# Side-chain requirements of a minibinder against an acyl-CoA thioesterase

The target is an acyl-CoA thioesterase from Alphaproteobacteria.

Target sequence: MEKHPQARAPDHVFGLTVSFGDCDPAGIVFYPNFYRWFDACFHDFLSARAEGHAALCTRLGAIGIGLIDSGAAFRNPLRPGDRLTLELRLDRWSSRSLRLAYHGHCDGRLIVEGHELRGIFVEGADGIRAGPMGPLQAILCA

Starting minibinder: MKPRYALVLVEEDRPDGVMRMRLTLAEEEDGELVPLSGKPLGKSRVVRIEFKDAAELIEFLRR

This is the structural model for those sequences.
Amino acid sequence: MEKHPQARAPDHVFGLTVSFGDCDPAGIVFYPNFYRWFDACFHDFLSARAEGHAALCTRLGAIGIGLIDSGAAFRNPLRPGDRLTLELRLDRWSSRSLRLAYHGHCDGRLIVEGHELRGIFVEGADGIRAGPMGPLQAILCA
Amino acid sequence: MKPRYALVLVEEDRPDGVMRMRLTLAEEEDGELVPLSGKPLGKSRVVRIEFKDAAELIEFLRR
């Protein structure tokens, strides 16, 4: 049984069909592809909710809304032809980072639980660093 | 002088048999890798992935 805790509606839903090329010789998805899919889901969300990643970075004066940390627990395998649905939630805003929560399902089974922690990377006097999240929060939660 | 960044892939413990993987950006400070997230690397198996140059780091941050 899928466990979807205290179901707050997701902020974004992203679907894909697993290809043969996404899988290892054992016939299940090679796990780094889940990180590609989290990234794709976030970019799709930014395009749906705002002007997209590139235009947002220009607006924010940023190099990128880039990855600080990502983690995942791989609950069940996916195989070629499986339909993965990713749910994205804006889980927690901190002063210099945003935590994104991901839940991926196939036919009602929980496949993956993951997160990304992202920052707004800017060029500063002492090199590249993460800046304040307030401006992005204002845009995405308006 | 700019801080050096590295990307670190961490296989976390499997107390319940579930595979858990973490990918984290870290700064090198005095020969140690300090994750920007604030979550320590611990004693788990890690793979350091060096950025070749600033352009490669910038490309990663644009993802």

All structures and binding outcomes described here are computational predictions, not experimental measurements.

## The second strand and the helix

The first round makes the edit R22Q in the binder's second strand, where Arg22 forms a salt bridge with target Asp69. With this variant, binding is expected to decrease sharply relative to the starting design, and the edit is dropped. Gln22 only grazes target Tyr35, Asp69, Ser70 and Gly71. Elsewhere, binder Asp16 loses its salt bridge to target Arg75, and the binder's helix loses packing on target Ile128. The likely cause is that glutamine gives up the link to Asp69 without forming a steady one of its own.

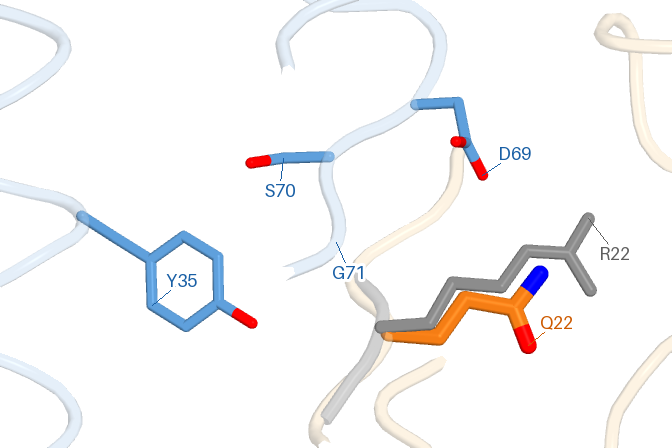
R22Q beside target Tyr35, Asp69, Ser70 and Gly71, with the old side chain in gray, the new one in orange and the target's residues in blue. Here and below, any dashes link polar atoms that lie close in one sampled model; the text counts only contacts that most of the models share.

Round 2 tests I58K in the binder's helix, where Ile58 packs against target Ile63 and Ile128. The edited binder is predicted to bind more tightly and becomes the best design so far. Lys58 keeps that packing and adds a salt bridge with target Glu123, while binder Leu57 takes over from Leu61 against target Ile128. Lysine's hydrocarbon stem and charged tip plausibly suit a greasy patch bordered by an acid, although the gain need not come from the charge itself.

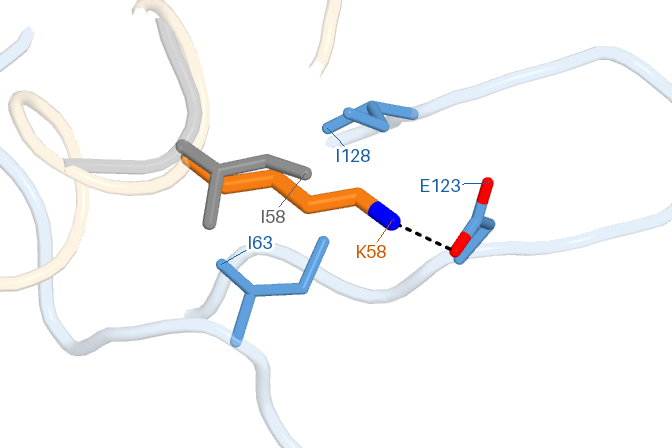
I58K with target Ile63, Glu123 and Ile128.

Round 3 combines L33F, in the binder's third strand, with A54R, in its helix. Neither original residue has a steady contact with the target. The double substitution enhances predicted affinity, and both edits are carried forward. Phe33 remains out of contact, while Arg54 brushes target Glu123, Gly127 and Ile128. A positive charge near Glu123 may help, but such light contacts do not explain the gain, and neither edit can be credited alone.

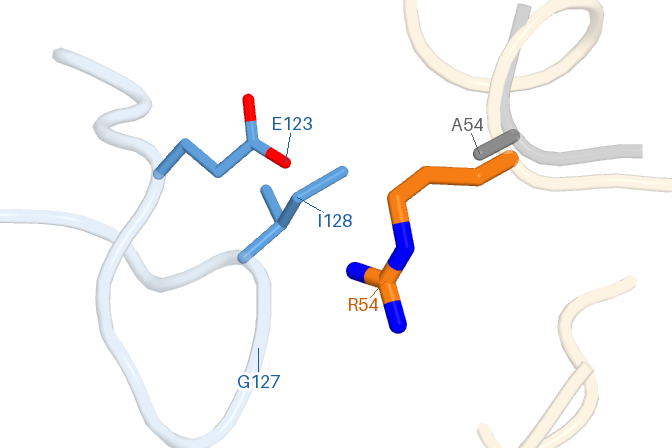
A54R with target Glu123, Gly127 and Ile128.

Round 4 pairs R20I with L25E in the second strand. Binder Arg20 rests on target Ala73, close to the like charge of target Arg75, and binder Leu25 packs on target Ile68 while hydrogen-bonding to it backbone to backbone. The pair yields a binder predicted to grip the target far less firmly than the best design so far, and it is discarded. The model cannot place this binder reliably, so no new contacts can be read. A carboxylate beside the nonpolar Ile68 is a plausible liability, though R20I may also contribute.

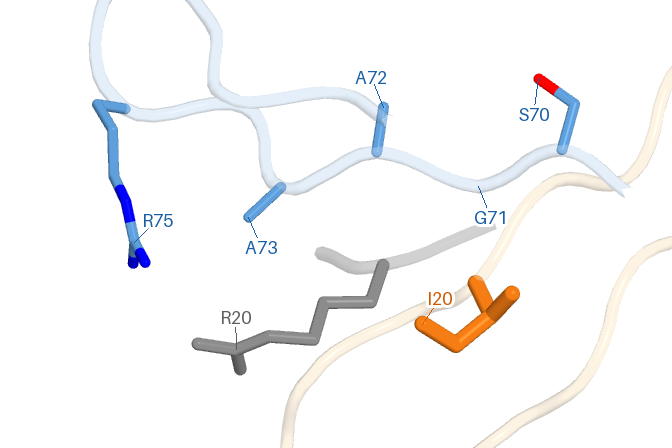
R20I with target Ser70, Gly71, Ala72, Ala73 and Arg75.

Round 5 introduces M21Y and R22Y. Binder Met21 packs against target Tyr31 and Phe74, pairs with the backbone of target Ala72 and hydrogen-bonds through its own backbone to target Tyr35; binder Arg22 bridges to target Asp69. With both tyrosines in place, the target is predicted to be engaged far worse, and neither is kept. Again no dependable arrangement of the complex emerges. A rigid ring may not fit where flexible methionine does, and the salt bridge is necessarily lost.

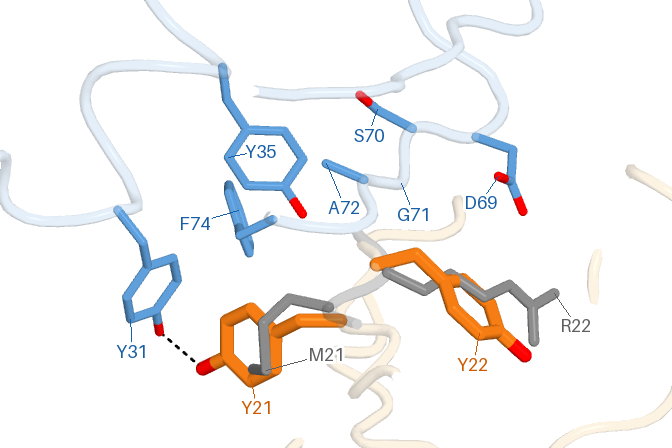
M21Y and R22Y with target Tyr31, Tyr35, Asp69, Ser70, Gly71, Ala72 and Phe74.

Round 6 makes L25M and L57I, replacing the binder leucines that lie against target Ile68 and Ile128, respectively. In silico, affinity declines steeply relative to the best design so far, so both leucines stay. Met25 keeps the backbone pairing and packing at target Ile68, and Ile57 still meets target Ile128. The contacts do not account for the loss. Side-chain shape may matter, or the β-branched isoleucine may sit less comfortably in a helix.

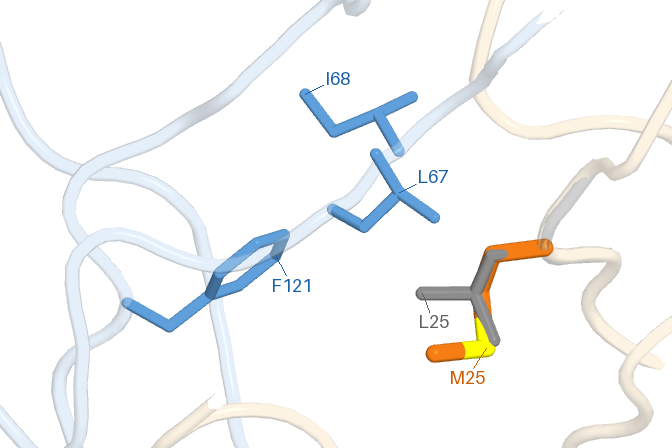
L25M with target Leu67, Ile68 and Phe121.

## The loops and their neighbours

Round 7 joins L36M to L61E. Leu36, in a binder loop, lightly touches target Ile68 and Phe121, while Leu61, in the helix, packs on target Phe121 and Ile128. Once these edits are made, binding is expected to fall far below that of the best design so far, and they are set aside. Met36 remains marginal, and Glu61 keeps only the packing on Phe121. Binder Phe60 and Arg62 also lose their packing on target Leu67 and Ile63. A charge in this hydrophobic patch probably unsettles the helix, although L61E is not tested alone.

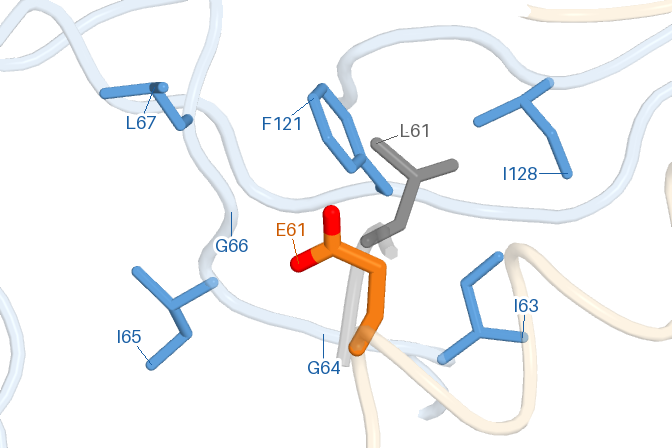
L61E with target Ile63, Gly64, Ile65, Gly66, Leu67, Phe121 and Ile128.

Round 8 tests M19K in the loop leading into the second strand. Binder Met19 packs on target Tyr31 and Phe74 and pairs with the backbone of Phe74. This variant is predicted to bind much more loosely and is not retained. Lys19 loses both the packing and the backbone bond, merely skimming target Ala72 and Ala73. The aromatic site appears to favor an uncharged side chain, whose packing may also hold the neighbouring backbone in register.

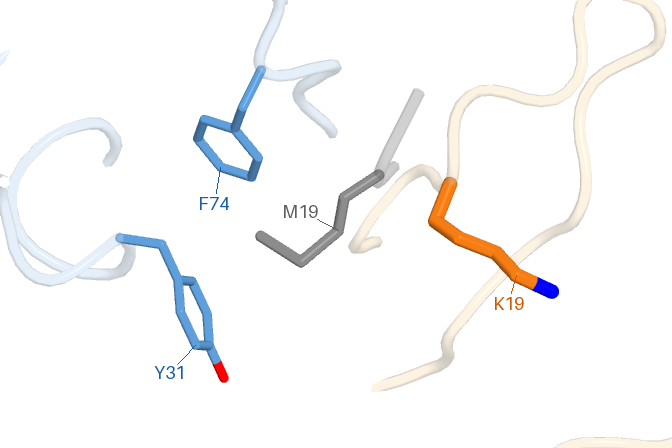
M19K with target Tyr31 and Phe74.

Round 9 combines Y5W with R22H. Tyr5, in the binder's first strand, just reaches target Ile128, and binder Arg22 forms the salt bridge to target Asp69. The substitutions are together about neutral for predicted affinity, and the best design so far is unchanged. Trp5 stays peripheral, but His22 packs on Asp69, hydrogen-bonds to it and makes a backbone hydrogen bond to target Tyr35. The contrast with glutamine suggests that position 22 needs a steady polar link to Asp69, which need not be a salt bridge. The bridge from binder Asp16 to target Arg75 disappears without evident net cost.

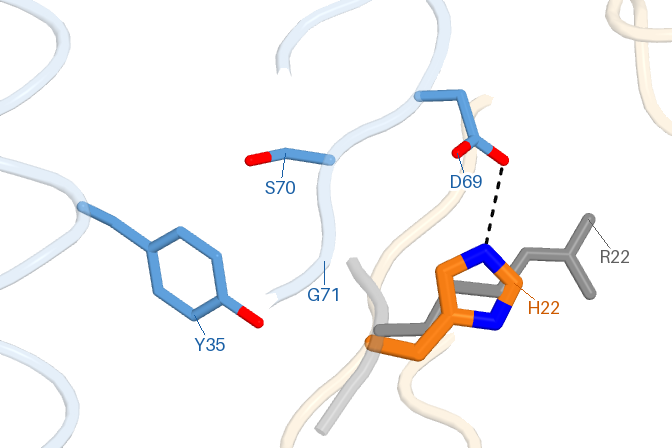
R22H with target Tyr35, Asp69, Ser70 and Gly71.

Round 10 makes the single edit Y5V, replacing the binder tyrosine that grazes target Ile128. It yields a binder predicted to grip about as firmly as the best design so far, and it is not adopted. Val5 has no lasting contact with the target, so the aromatic ring probably contributes little.

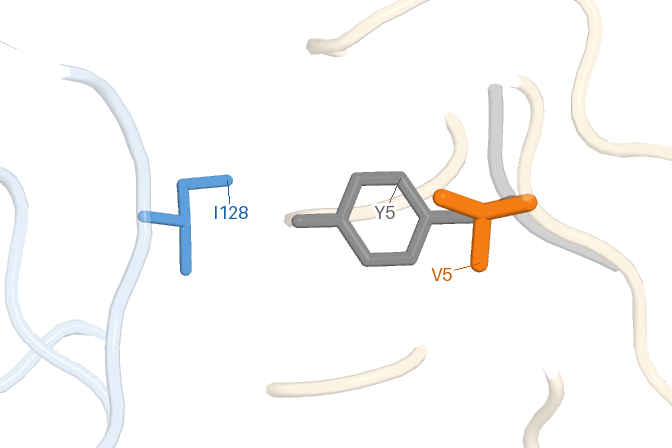
Y5V with target Ile128.

Round 11 makes R54H and L61N in the helix. Binder Arg54 lies loosely by target Glu123, Gly127 and Ile128, and binder Leu61 packs on target Phe121 and Ile128. With these edits in place, the modelled engagement of the target is worse, and both are dropped. His54 packs on Glu123 and Ile128. Asn61 packs on target Gly64 and Phe121 and makes a backbone hydrogen bond to target His53, but leaves Ile128. As with Glu61, binder Phe60 loses target Leu67, which suggests that a polar residue at 61 seats the helix poorly. Removing Arg54 may add to the loss.

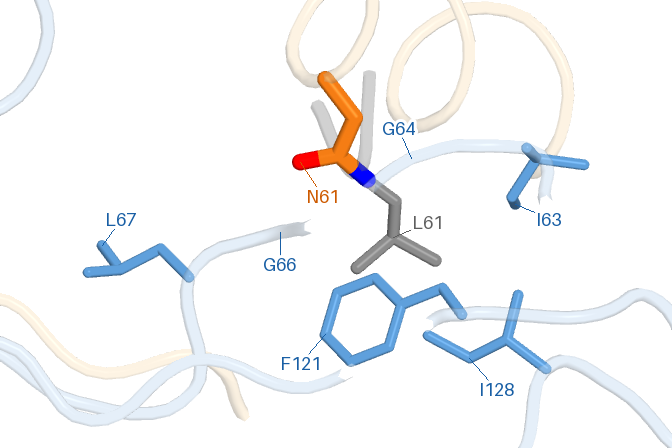
L61N with target Ile63, Gly64, Gly66, Leu67, Phe121 and Ile128.

## The paired strands and their flanks

Round 12 pairs V18Q with L23K. Val18, in a binder loop, packs on target Ala73 and Arg75, and Leu23, in the second strand, bonds backbone to backbone with target Ser70. Computed affinity drops far below that of the best design so far, and the pair is rejected. Gln18 gains a hydrogen bond to Arg75 but leaves Ala73, while Lys23 keeps the backbone bond and packs on target Tyr35. Binder Met19, however, loses its packing on target Tyr31 and its pairing with target Phe74. That anchor is also lost with M19K, so its disruption is a likely cause, whichever edit is responsible.

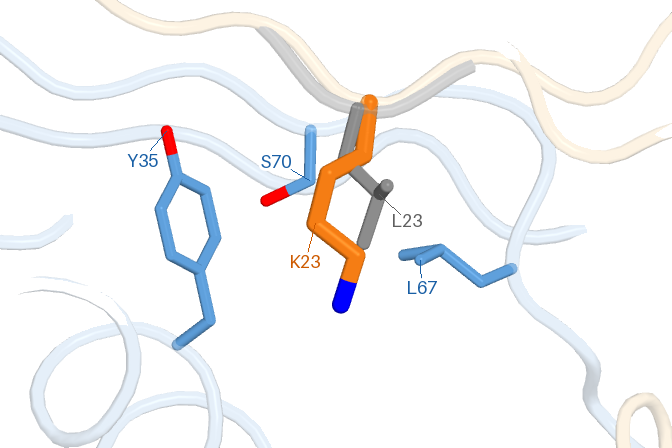
L23K with target Tyr35, Leu67 and Ser70.

Round 13 makes D16M and L23I, removing the binder aspartate that bridges to target Arg75 and changing the leucine paired with target Ser70. Binding of this variant is expected to decrease, and the best design so far stands. Met16 makes no steady contact, while Ile23 keeps the pairing and packs on target Tyr35. The lost bridge may matter, but it also vanishes in round 9 without a net penalty, so the cause remains uncertain.

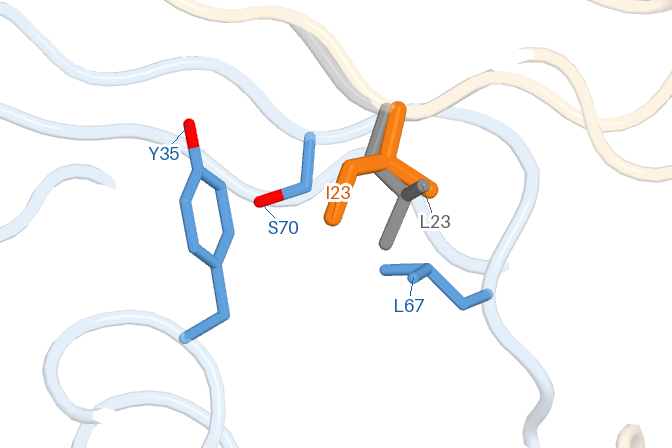
L23I with target Tyr35, Leu67 and Ser70.

Round 14 introduces Y5P and F51R. Binder Tyr5 has only its glancing contact with target Ile128, and Phe51, in the binder's fourth strand, has no steady contact. The resulting binder is predicted to bind more tightly and becomes the best design so far. Neither new residue holds the target. Instead, binder Leu9 now packs on target Pro32, and binder Met21 gains target Pro32 and Phe34 while giving up its hydrogen bond to target Tyr35. The benefit is presumably indirect, perhaps a shift in the binder's sheet that seats Met21 more deeply, and it cannot be assigned to either edit.

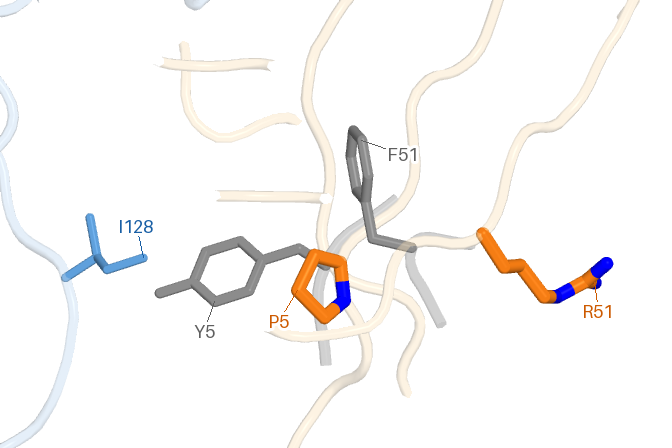
Y5P and F51R with target Ile128.

Round 15 tests L23V with K58Q. Binder Leu23 now packs on target Tyr35 as well as pairing with target Ser70, and binder Lys58 packs on target Ile63 and Ile128 and bridges to target Glu123. The two substitutions leave predicted affinity essentially unchanged and are not carried forward. Val23 keeps the leucine's contacts and adds packing on Ser70. Gln58 hydrogen-bonds to Glu123 and stays on Ile128, though the binder's recent packing on target Pro32 and Phe34 is lost. Both positions seem to allow some latitude, unless opposing effects cancel.

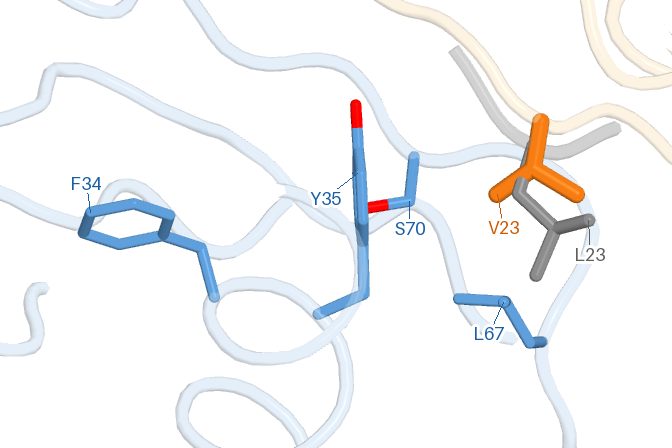
L23V with target Phe34, Tyr35, Leu67 and Ser70.

Round 16 makes L25F and L36F. Binder Leu25 pairs with and packs on target Ile68, which binder Leu36 touches only faintly. The edits yield a binder expected to grip far less firmly, and both are discarded. The phenylalanines reproduce the leucines' contacts, leaving the loss unexplained, though two added rings could crowd this region. Like the earlier replacements of Leu25, this one accompanies a large predicted loss, but each comes alongside another edit.

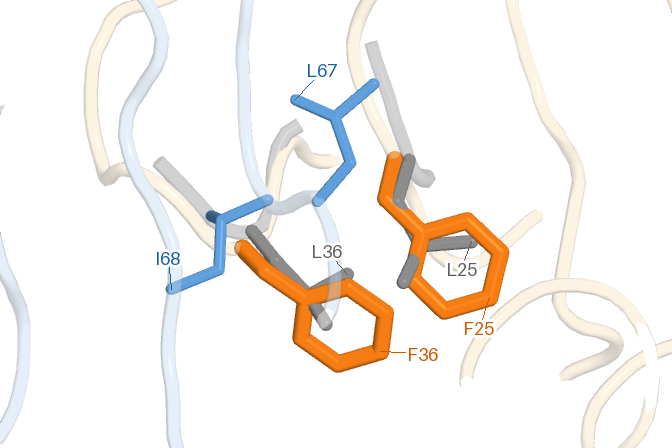
L25F and L36F with target Leu67 and Ile68.

## The helix face and the strand's side chains

Round 17 tests K58L alone, at the binder lysine that packs on target Ile63 and Ile128 and bridges to target Glu123. With leucine in place, the target is predicted to be engaged about as well as by the best design so far, which keeps its lysine. Leu58 preserves the packing without the bridge. That bridge therefore seems dispensable here, possibly because binder Arg54, absent in round 2, also bridges to Glu123 in the best design so far.

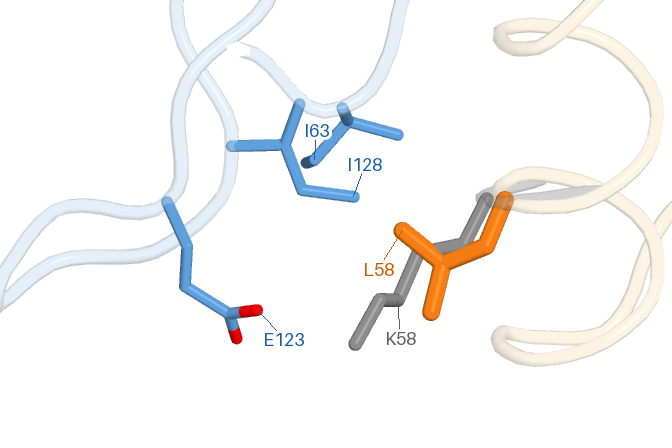
K58L with target Ile63, Glu123 and Ile128.

Round 18 introduces M19W and R20W. Binder Met19 packs on target Tyr31 and pairs with target Phe74, and binder Arg20 lies on target Ala73 near target Arg75. In silico, affinity declines, and the tryptophans are not kept. Trp19 preserves the methionine's contacts, while Trp20 spreads over target Gly71, Ala72, Ala73 and His115 and removes the pairing of like charges. These contacts give no reason for the decline, and they show that broader packing need not improve a prediction.

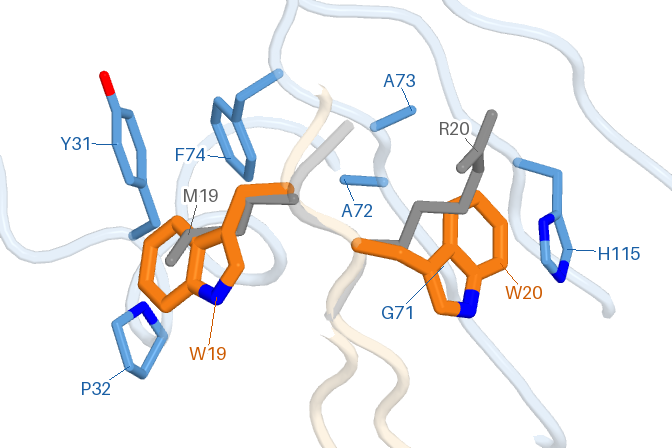
M19W and R20W with target Tyr31, Pro32, Gly71, Ala72, Ala73, Phe74 and His115.

Round 19 combines T24Y with S37V. Thr24, in the binder's second strand, hydrogen-bonds to target Asp69 and to the backbone of target Ile68, while Ser37, in a binder loop, packs on Asp69. Once both edits are made, binding is expected to decrease, and neither is adopted. Tyr24 packs on Asp69 without those hydrogen bonds, and Val37 shifts to target Ile68 and Leu117. Trading small polar partners of an aspartate for packing is the likely cost, though the edits cannot be separated.

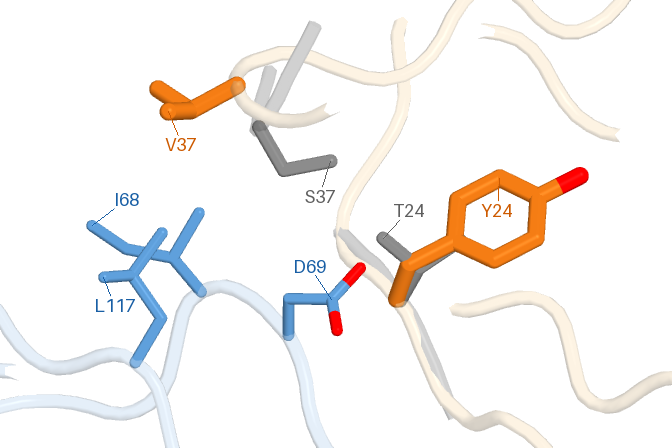
T24Y and S37V with target Ile68, Asp69 and Leu117.

## What the target asks of a binder

The best design overall is that of round 14, carrying Y5P, L33F, F51R, A54R and I58K. It is predicted to bind far better than the starting design, and its modelled interface is a confident one.

Final sequence: MKPRPALVLVEEDRPDGVMRMRLTLAEEEDGEFVPLSGKPLGKSRVVRIERKDRAELKEFLRR

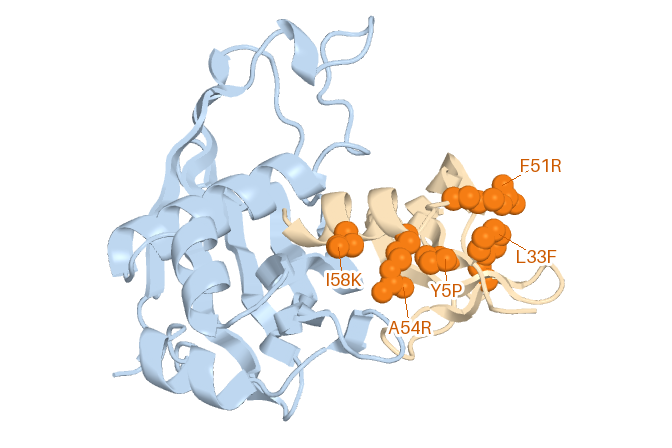
The whole final complex, with the target in pale blue, the binder in pale orange and the side chains that differ from the start as orange spheres.

The predictions favor a binder whose residues 19, 21, 23 and 25 pair, backbone to backbone, with target Phe74, Ala72, Ser70 and Ile68. Their side chains are best kept nonpolar and moderate in size: methionines at 19 and 21 against the aromatic cluster around target Tyr31, leucine or perhaps valine at 23 against target Tyr35, and leucine at 25 on target Ile68. Target Asp69 favors hydrogen-bonding partners, with arginine or histidine at binder position 22 and threonine at 24.

On the binder's helix, the predictions favor nonpolar Leu57, Phe60 and Leu61 against target Ile128, Leu67 and Phe121. Position 58 suits a side chain that packs on target Ile128, and the best design sets Arg54 and Lys58 beside target Glu123, though the charge at 58 appears optional. Binder position 5 is permissive, and edits with no direct contact can still help.

The predictions disfavor lysine at binder position 19 and glutamine at 22. Less certainly, since the evidence comes from paired edits, they argue against charges at 23 and 25, polar residues at 61, and large aromatic rings along the pairing strand.